Reading a minibinder interface on Coenzyme A pyrophosphatase

The surface covered here belongs to Coenzyme A pyrophosphatase from Synergistota. It spans several strands, their neighboring loops and a helix, and offers a mix of nonpolar side chains, charged groups and exposed backbone. A 72-residue minibinder meets it with its fourth strand, the following loop and a helix. All structures and outcomes below come from model predictions, and none from experiment.

Target sequence: MANDREGAAGLRYVLSKIPSSDIDRDWKDLSGTPGRKSAVLVPVFPRNGELFLLLLERSASLRRHPGQIAFPGGAMEKGDRGPVDTALREFTEETGIPGERVEIVGTLPEVRAYSSDFSLFPVVGLIPSGVVPGDLSPDSHEVKSVLEVPLKELERTPVMENFIRRGKVLSYPVFRIGDGVNIWGATAWIILNLIRTLEDGEMKGSRCP

Starting binder sequence: MKVKSERLSESVIRVDVFDDSGEKQYLRMDANIVNGEITSVKTEMIDRYLTQDEFNEYAQAALDKAKEVLNS

Folding the sequences together gives this model.
């Protein structure tokens, strides 16, 4: 009981390291963005004194990677003022969690999803710690399952995969977290950006140049 | 950035990419050569704090260096 309250408060201080100056950005101010514009919510929550991420396993209808893992999110739509609006709308659509239950913490650097030609704008949101998969997407056929991944399992250097085309190299990170679960590509870049941001706030005094 | 290369064998060129001081390594690339061409690479992320854009930039610099070594 006391640890749960201290854990949430302590994690809130850690999350304060995530830049929040860009949360009010408008999509019209981001017109120079390459590719199609999209946003994801990076849902974080405390559990047992640890920070967890909420991720979705897509029901990608057999045409790609069974069990593809991604953050809730999607393309901007008419009516979305900025990346936060897009992220919250998609999050509610895919999880059933009302956007007013999400506390917007800040933003992470955008990443490119080259295979789909999207630029993803990650928005970090603190969600309630008691949410269970059964409460999340009762009618969604696009979401196979929900994953709750401890951030500490991702605090490591991922394996890099590469391909060369026409003299150019493209690399993407892969986190292999067991039981056939792989988190890769744009999702993995977002996770690396998150971890870097949190570690910079916690480890500045211990790092030598 | 500083880019250092070494021909490990007739079929592999290693390229290491560092910051401007040469003290912090960003990544290592082993470029595989088949029939006189680089056909694949294996990269190892050494600095996990690199952004996507930084990693891709440094990996491209490594590939370009490996091509330079191959053709010299």
């Amino acid at each position: 009981m006391a640890n749960d309250r201290e854990g949430a408060a302590g994690l809130r201080y850690v999350l304060s390291k995530i830049p929040s100056s860009d949360i009010d950005r408008d999509w019209k101010d981001l017109s120079g963005t390459p590719g199609r514009k999209s946003a994801v919510l990076v849902p974080v929550f405390p559990r047992n004194g640890e920070l967890f991420l909420l991720l979705l396993e897509r029901s990608a209808s057999l045409r790609r990677h069974p069990g593809q893992i991604a953050f809730p999110g999607g393309a901007m739509e008419k009516g979305d003022r900025g990346p936060v609006d897009t992220a919250l709308r998609e999050f509610t659509e895919e999880t059933g969690i009302p956007g007013e239950r999400v506390e917007i913490v800040g933003t992470l650097p955008e990443v490119r999803a080259y295979s789909s030609d999207f630029s993803l704008f990650p928005v970090v949101g603190l969600i309630p710690s008691g949410v269970v998969p059964g409460d999340l997407s009762p009618d969604s056929h696009e979401v196979k399952s929900v994953l709750e991944v401890p951030l500490k399992e991702l605090e490591r250097t991922p394996v890099m995969e590469n391909f060369i085309r026409r003299g150019k190299v493209l690399s993407y990170p892969v986190f292999r977290i067991g039981d056939g679960v792989n988190i890769w590509g744009a999702t993995a870049w977002i996770i690396l950006n998150l971890i870097r941001t949190l570690e910079d706030g916690e480890m500045k005094g211990s790092r030598c140049p | 950035m500083k880019v250092k290369s070494e021909r490990l064998s007739e079929s592999v060129i290693r390229v290491d990419v560092f910051d401007d001081s040469g003290e912090k390594q960003y990544l290592r690339m082993d470029a595989n050569i088949v029939n006189g061409e680089i056909t694949s690479v294996k990269t190892e992320m050494i600095d996990r704090y690199l952004t996507q854009d930084e990693f891709n930039e440094y990996a491209q610099a490594a590939l370009d260096k490996a091509k330079e070594v191959l053709n010299s």

Each mutant is made from, and compared with, the baseline, meaning the best design so far. Changes are always in the binder, and every residue numbered above 100 belongs to the target.

Problem: What happens with M to L at position 45, in the binder's fourth strand?

Solution: The change is expected to hurt. M45 lies against target T157, P158, M160, W189 and L192, while leucine reaches only the first three. Binder Q60 also loses contact with K168. The shorter, branched side chain probably cannot stretch to the target helix as methionine does.

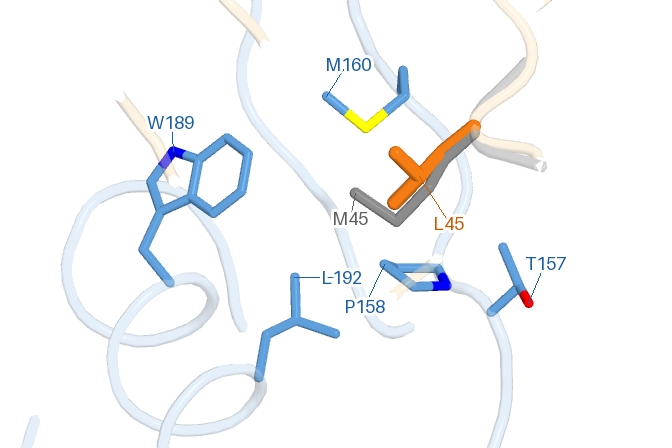
M to L at position 45 near target T157, P158, M160, W189 and L192, with the old side chain gray, the new one orange and target residues blue. These views use one predicted model apiece and draw its polar contacts as dashes; some don't hold up in repeat predictions, and the text doesn't count them.

Problem: How does M to L at position 45 fare together with Q to R at position 52, in the binder's helix?

Solution: This mutant ranks far lower. Q52 normally rests against target V111, R112 and W189 and hydrogen bonds to the backbone of R112. The mutant cannot be placed reliably, so its contacts are unknown. Since L45 alone costs less, arginine probably adds to the damage, perhaps through its length or its charge near R112.

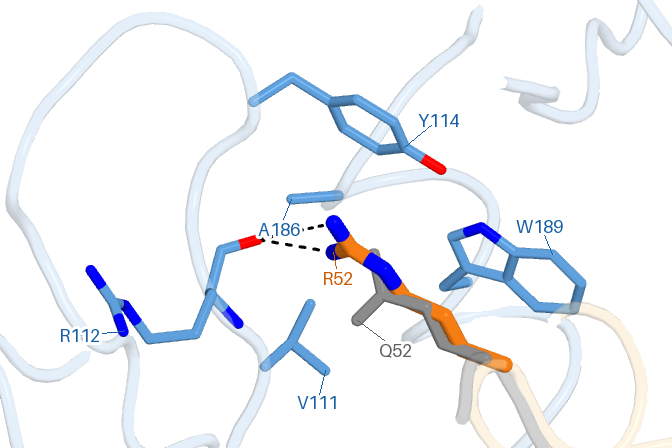
Q to R at position 52, with target V111, R112, Y114, A186 and W189.

Problem: What about Q to Y at position 52 alone?

Solution: It is predicted to be strongly deleterious, again with no trustworthy binding position. An aromatic ring might seem a natural partner for target W189, but it may be unable to reproduce glutamine's bond to the R112 backbone.

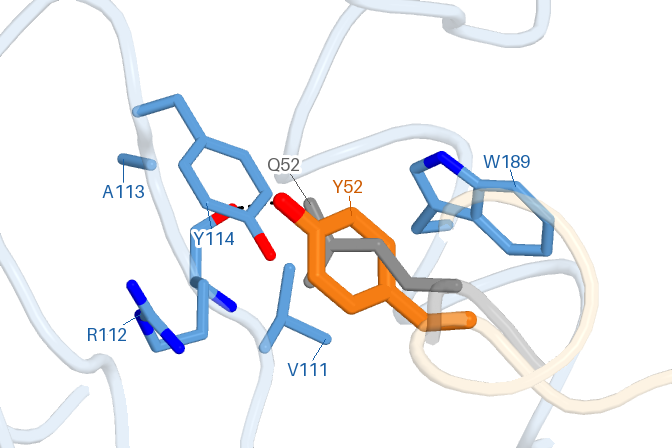
Q to Y at position 52, with target V111, R112, A113, Y114 and W189.

Problem: Does Q to I at position 52 behave differently?

Solution: It too ranks far lower and leaves the placement uncertain. Isoleucine is compact, so excess bulk cannot explain every result here. The likelier common thread is loss of an amide at just the right reach for the target backbone.

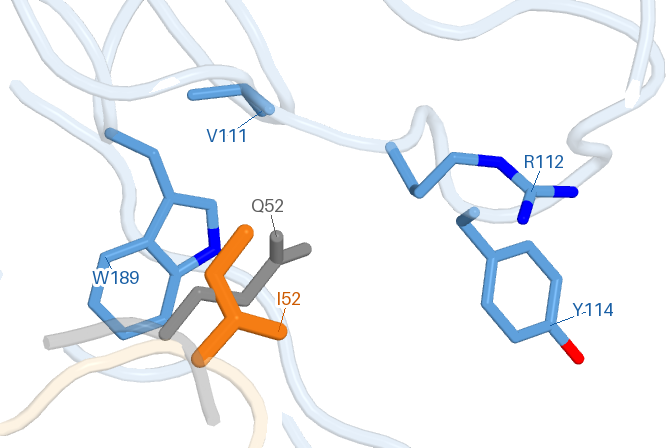
Q to I at position 52, with target V111, R112, Y114 and W189.

Problem: Farther along the binder's helix, what follows from Q to L at position 60?

Solution: The change is computed to be highly unfavorable. Q60 hydrogen bonds to the backbone of target G167 and V169 and leans on K168 and V169. Leucine makes no lasting target contact. Binder V41 picks up V169, while T43 stops resting on N162. This stretch of backbone seems to need a polar partner.

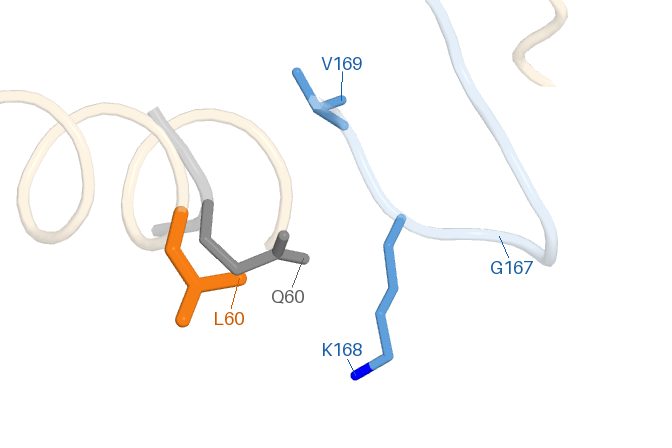
Q to L at position 60, with target G167, K168 and V169.

Problem: Back in the fourth strand, what is the effect of V to S at position 41?

Solution: It is expected to hurt badly. Valine sits against target N162 and I164, whereas serine only hydrogen bonds to N162. The binder's loop gains backbone bonds to R196 and R207, but T43 and M45 lose some packing. The new polar contacts apparently do not repay the lost nonpolar cover over I164.

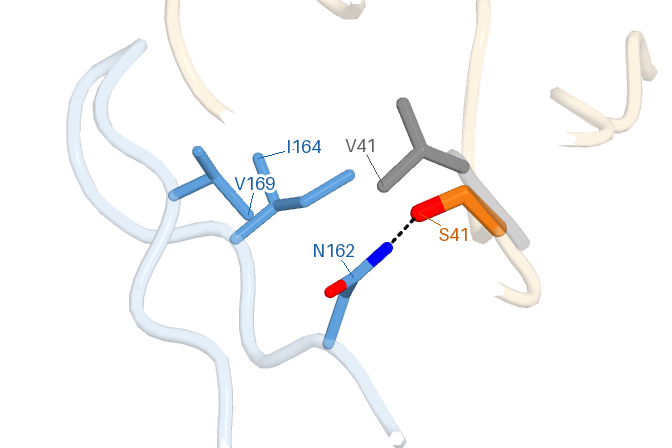
V to S at position 41, with target N162, I164 and V169.

Problem: One residue earlier, how does S to H at position 40 compare?

Solution: The change is predicted to be neutral, and the baseline stays. Both side chains merely graze target I164, which probably explains the tolerance. Binder V41 gains a backbone bond to N162, and Y49 loses its packing against E199.

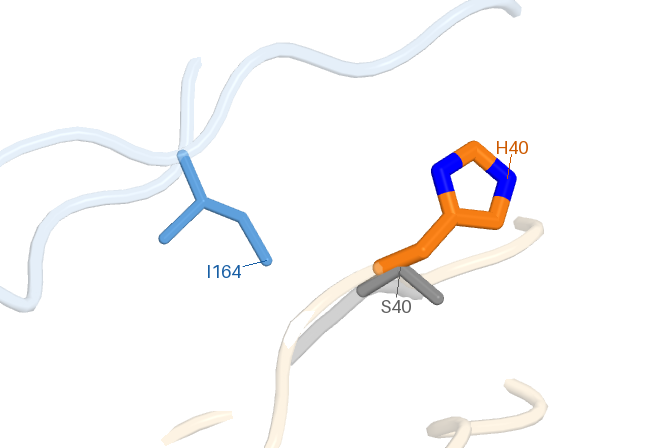
S to H at position 40, with target I164.

Problem: What does N to I at position 56, in the binder's helix, do?

Solution: The mutant ranks lower. Asparagine lightly brushes target Y114 and S171. Isoleucine settles against Y114, but binder T43 loses its packing on N162. The contacts do not clearly explain the drop, though giving up a polar group near S171 may matter.

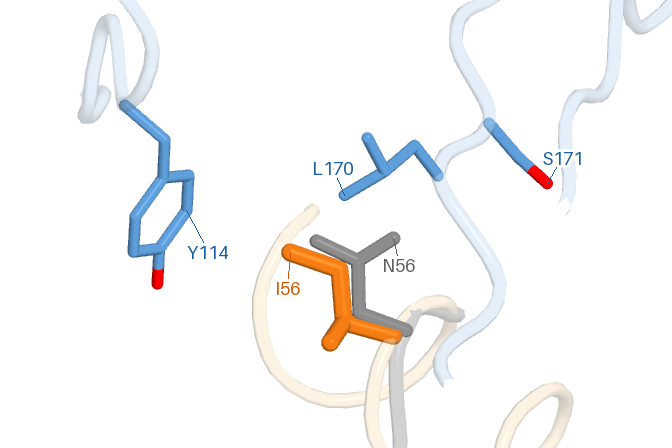
N to I at position 56, with target Y114, L170 and S171.

Problem: Near the end of that helix, what comes of K to M at position 67?

Solution: This change is predicted to be beneficial, and the mutant becomes the baseline. Lysine hydrogen bonds to the backbone of target G167, while methionine lies against that residue. Binder L63 now touches G167 too, and N56 bonds to the backbone of S171, although M45 lets go of T157, P158 and L192. Glycine has no side chain, so a flexible nonpolar neighbor can come close and may help seat the helix.

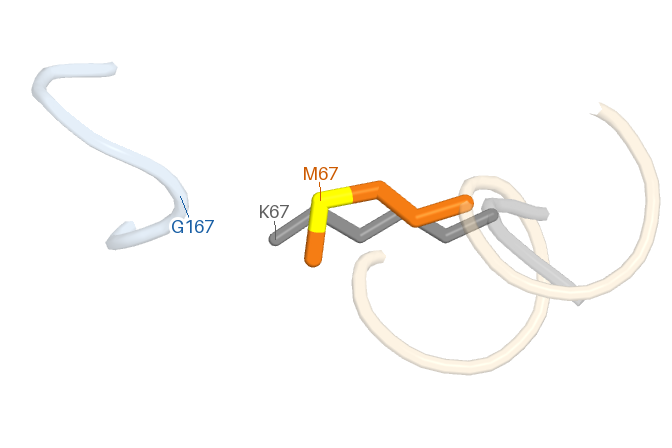
K to M at position 67, with target G167.

Problem: With M67 present, how does Q to L at position 60 fare?

Solution: The result is computed to be very unfavorable. Leucine again gives up the bonds to target G167 and V169 and finds no stable contact. The N56 bond to S171 and the M67 contact with G167 also vanish, while binder M45 gains T157 and R48 gains R156. Q60 seems to hold this part of the helix in place.

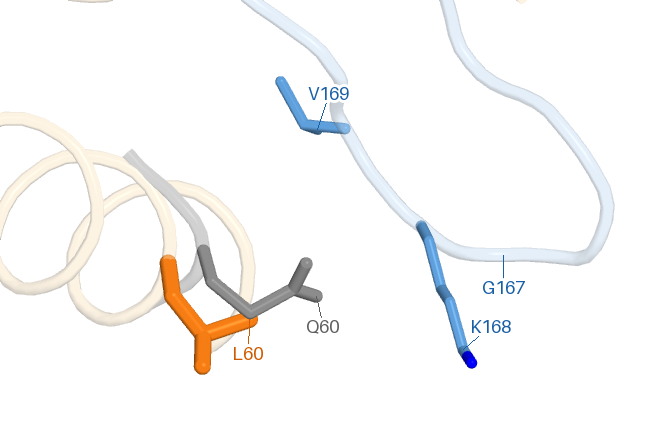
Q to L at position 60 in the M67 background, with target G167, K168 and V169.

Problem: What happens when K to E at position 42, in the strand, joins R to L at position 48, in the loop?

Solution: The pair is expected to help, and both changes enter the baseline. Residue 42 only skims target N162 either way. Leucine 48 gives up arginine's salt bridge to E199 but keeps the backbone bond to R196. Both changes make the binder less positive, which may suit a surface bearing R196 and R207, but neither can be credited alone.

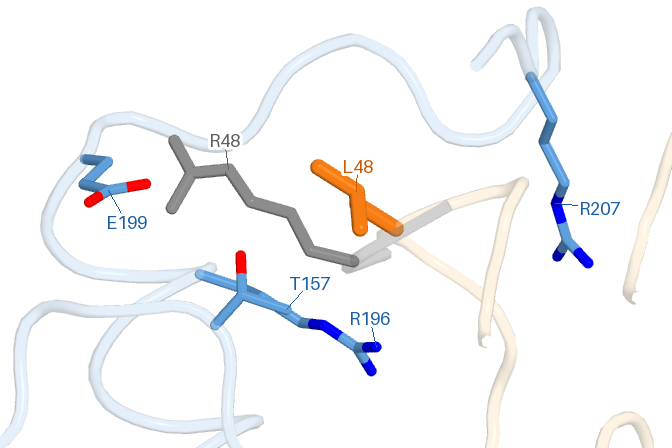
R to L at position 48, with target T157, R196, E199 and R207.

Problem: How do L to Y at position 48 and Q to Y at position 52 work together?

Solution: The mutant ranks much lower. Y48 retains the backbone bond to target R196. Y52 spreads over V111, Y114, Y172, P173, G185, A186 and W189 but loses the bond to R112, and binder T43 loses packing on N162. Y52 is the likelier cause, given its earlier result alone. A broader contact need not be a better one.

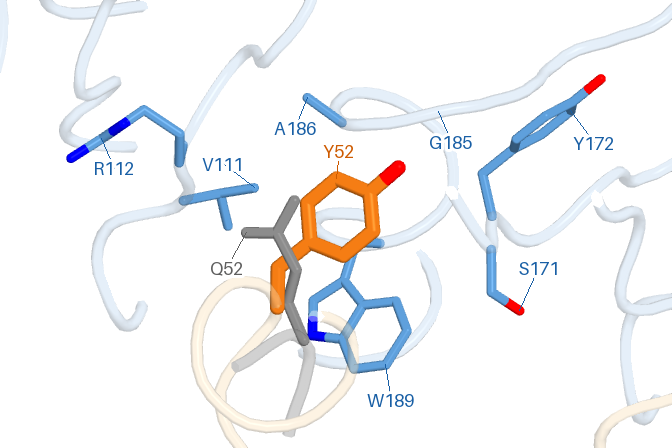
Q to Y at position 52, with target V111, R112, S171, Y172, G185, A186 and W189.

Problem: In the fourth strand, what follows from I to F at position 38 with T to M at position 43?

Solution: Together they are predicted to be severely deleterious. I38 grazes target I164, while phenylalanine has no persistent contact. Methionine 43 still touches N162 but lacks threonine's hydrogen bond to it, and the binder's N56 bond to S171 disappears. The lost bonds are a plausible cause, though the two changes cannot be separated.

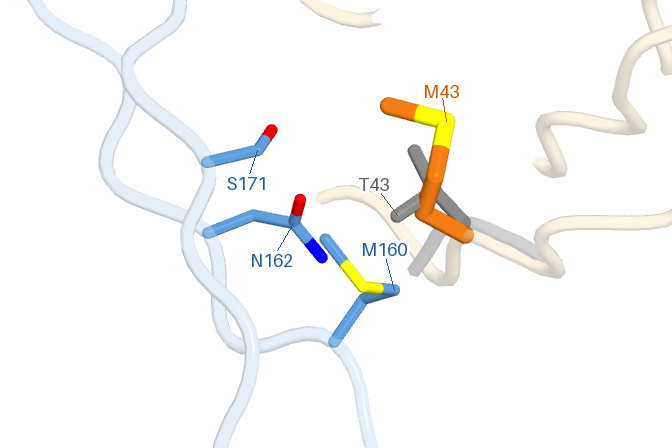
T to M at position 43, with target M160, N162 and S171.

Problem: What about two loop changes, K to V at position 24 and Y to H at position 49?

Solution: The ranking hardly moves, so neither is kept. Valine gives up lysine's contact with target R207. Where tyrosine rests on R196, histidine only brushes R196 and D200. These side-chain contacts appear to contribute little, unless the changes offset each other.

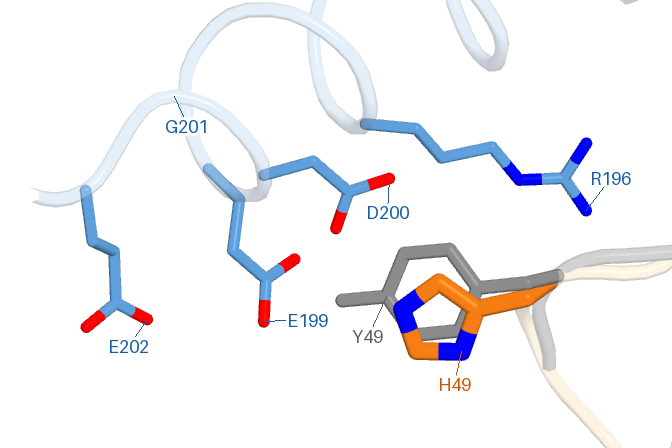
Y to H at position 49, with target R196, E199, D200, G201 and E202.

Problem: In the binder's helix, what is the effect of A to I at position 59?

Solution: It is expected to hurt a great deal. Alanine hardly reaches target V169 and S171, and isoleucine presses on both. Binder T43 gains a bond to S171 and L63 reaches I164, but N56 loses its bond to S171 and Q60 its packing on V169. The extra bulk probably wedges the helix out of position.

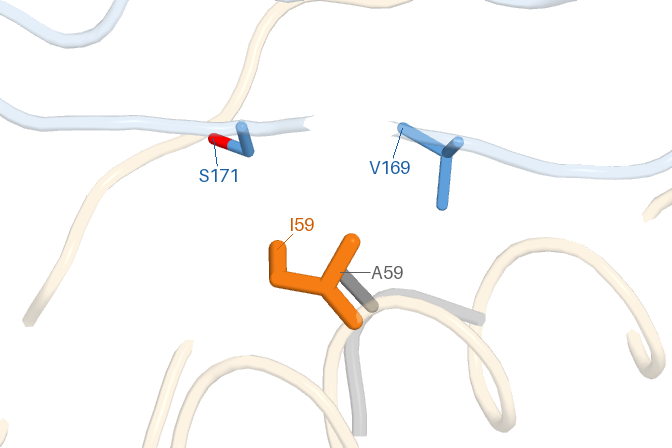
A to I at position 59, with target V169 and S171.

Problem: How does D to A at position 47, in the loop, fare with M to K at position 67?

Solution: The combination is computed to be unfavorable. Alanine loses aspartate's packing and salt bridge with target R207, and lysine returns to bonding with the G167 backbone. Binder Y49 gains L192 and I195, and E54 pairs with R196, but the backbone bonds from L48 and L50 to R196 are lost, as is the N56 bond to S171. Undoing M67 may explain the drop, so the cost of A47 is uncertain.

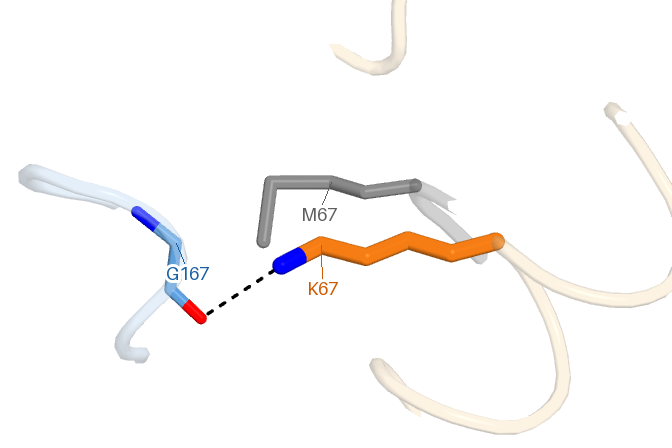
M to K at position 67, with target G167.

The best design overall carries K to E at position 42, R to L at position 48 and K to M at position 67. It ranks far higher than the start, and its interface is predicted with confidence.

Final binder sequence: MKVKSERLSESVIRVDVFDDSGEKQYLRMDANIVNGEITSVETEMIDLYLTQDEFNEYAQAALDKAMEVLNS

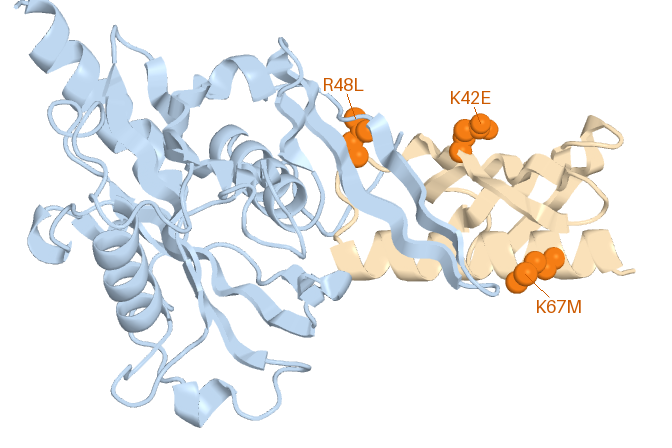
The whole final complex, with the target pale blue, the binder pale orange and side chains that differ from the start as orange spheres.

For this target, the predictions favor a binder helix anchored to exposed target backbone by amides: Q52 to R112, Q60 to G167 and V169, and probably N56 to S171. They favor a small residue at binder position 59 and methionine over lysine at 67, against G167. In the strand, they favor nonpolar V41 over target I164, flexible M45 against M160 and W189, and probably hydrogen-bonding T43 at N162. Binder F55 and L63 add nonpolar contact, but are untested.

The favored loop bonds to target R196 through its backbone, while binder D47 and E54 pair with R207. E42 and L48 are supported only as a pair, and positions 24, 40 and 49 look tolerant. The predictions argue against replacing either anchoring glutamine, crowding position 59, or trading a well-placed contact for a larger number of new ones.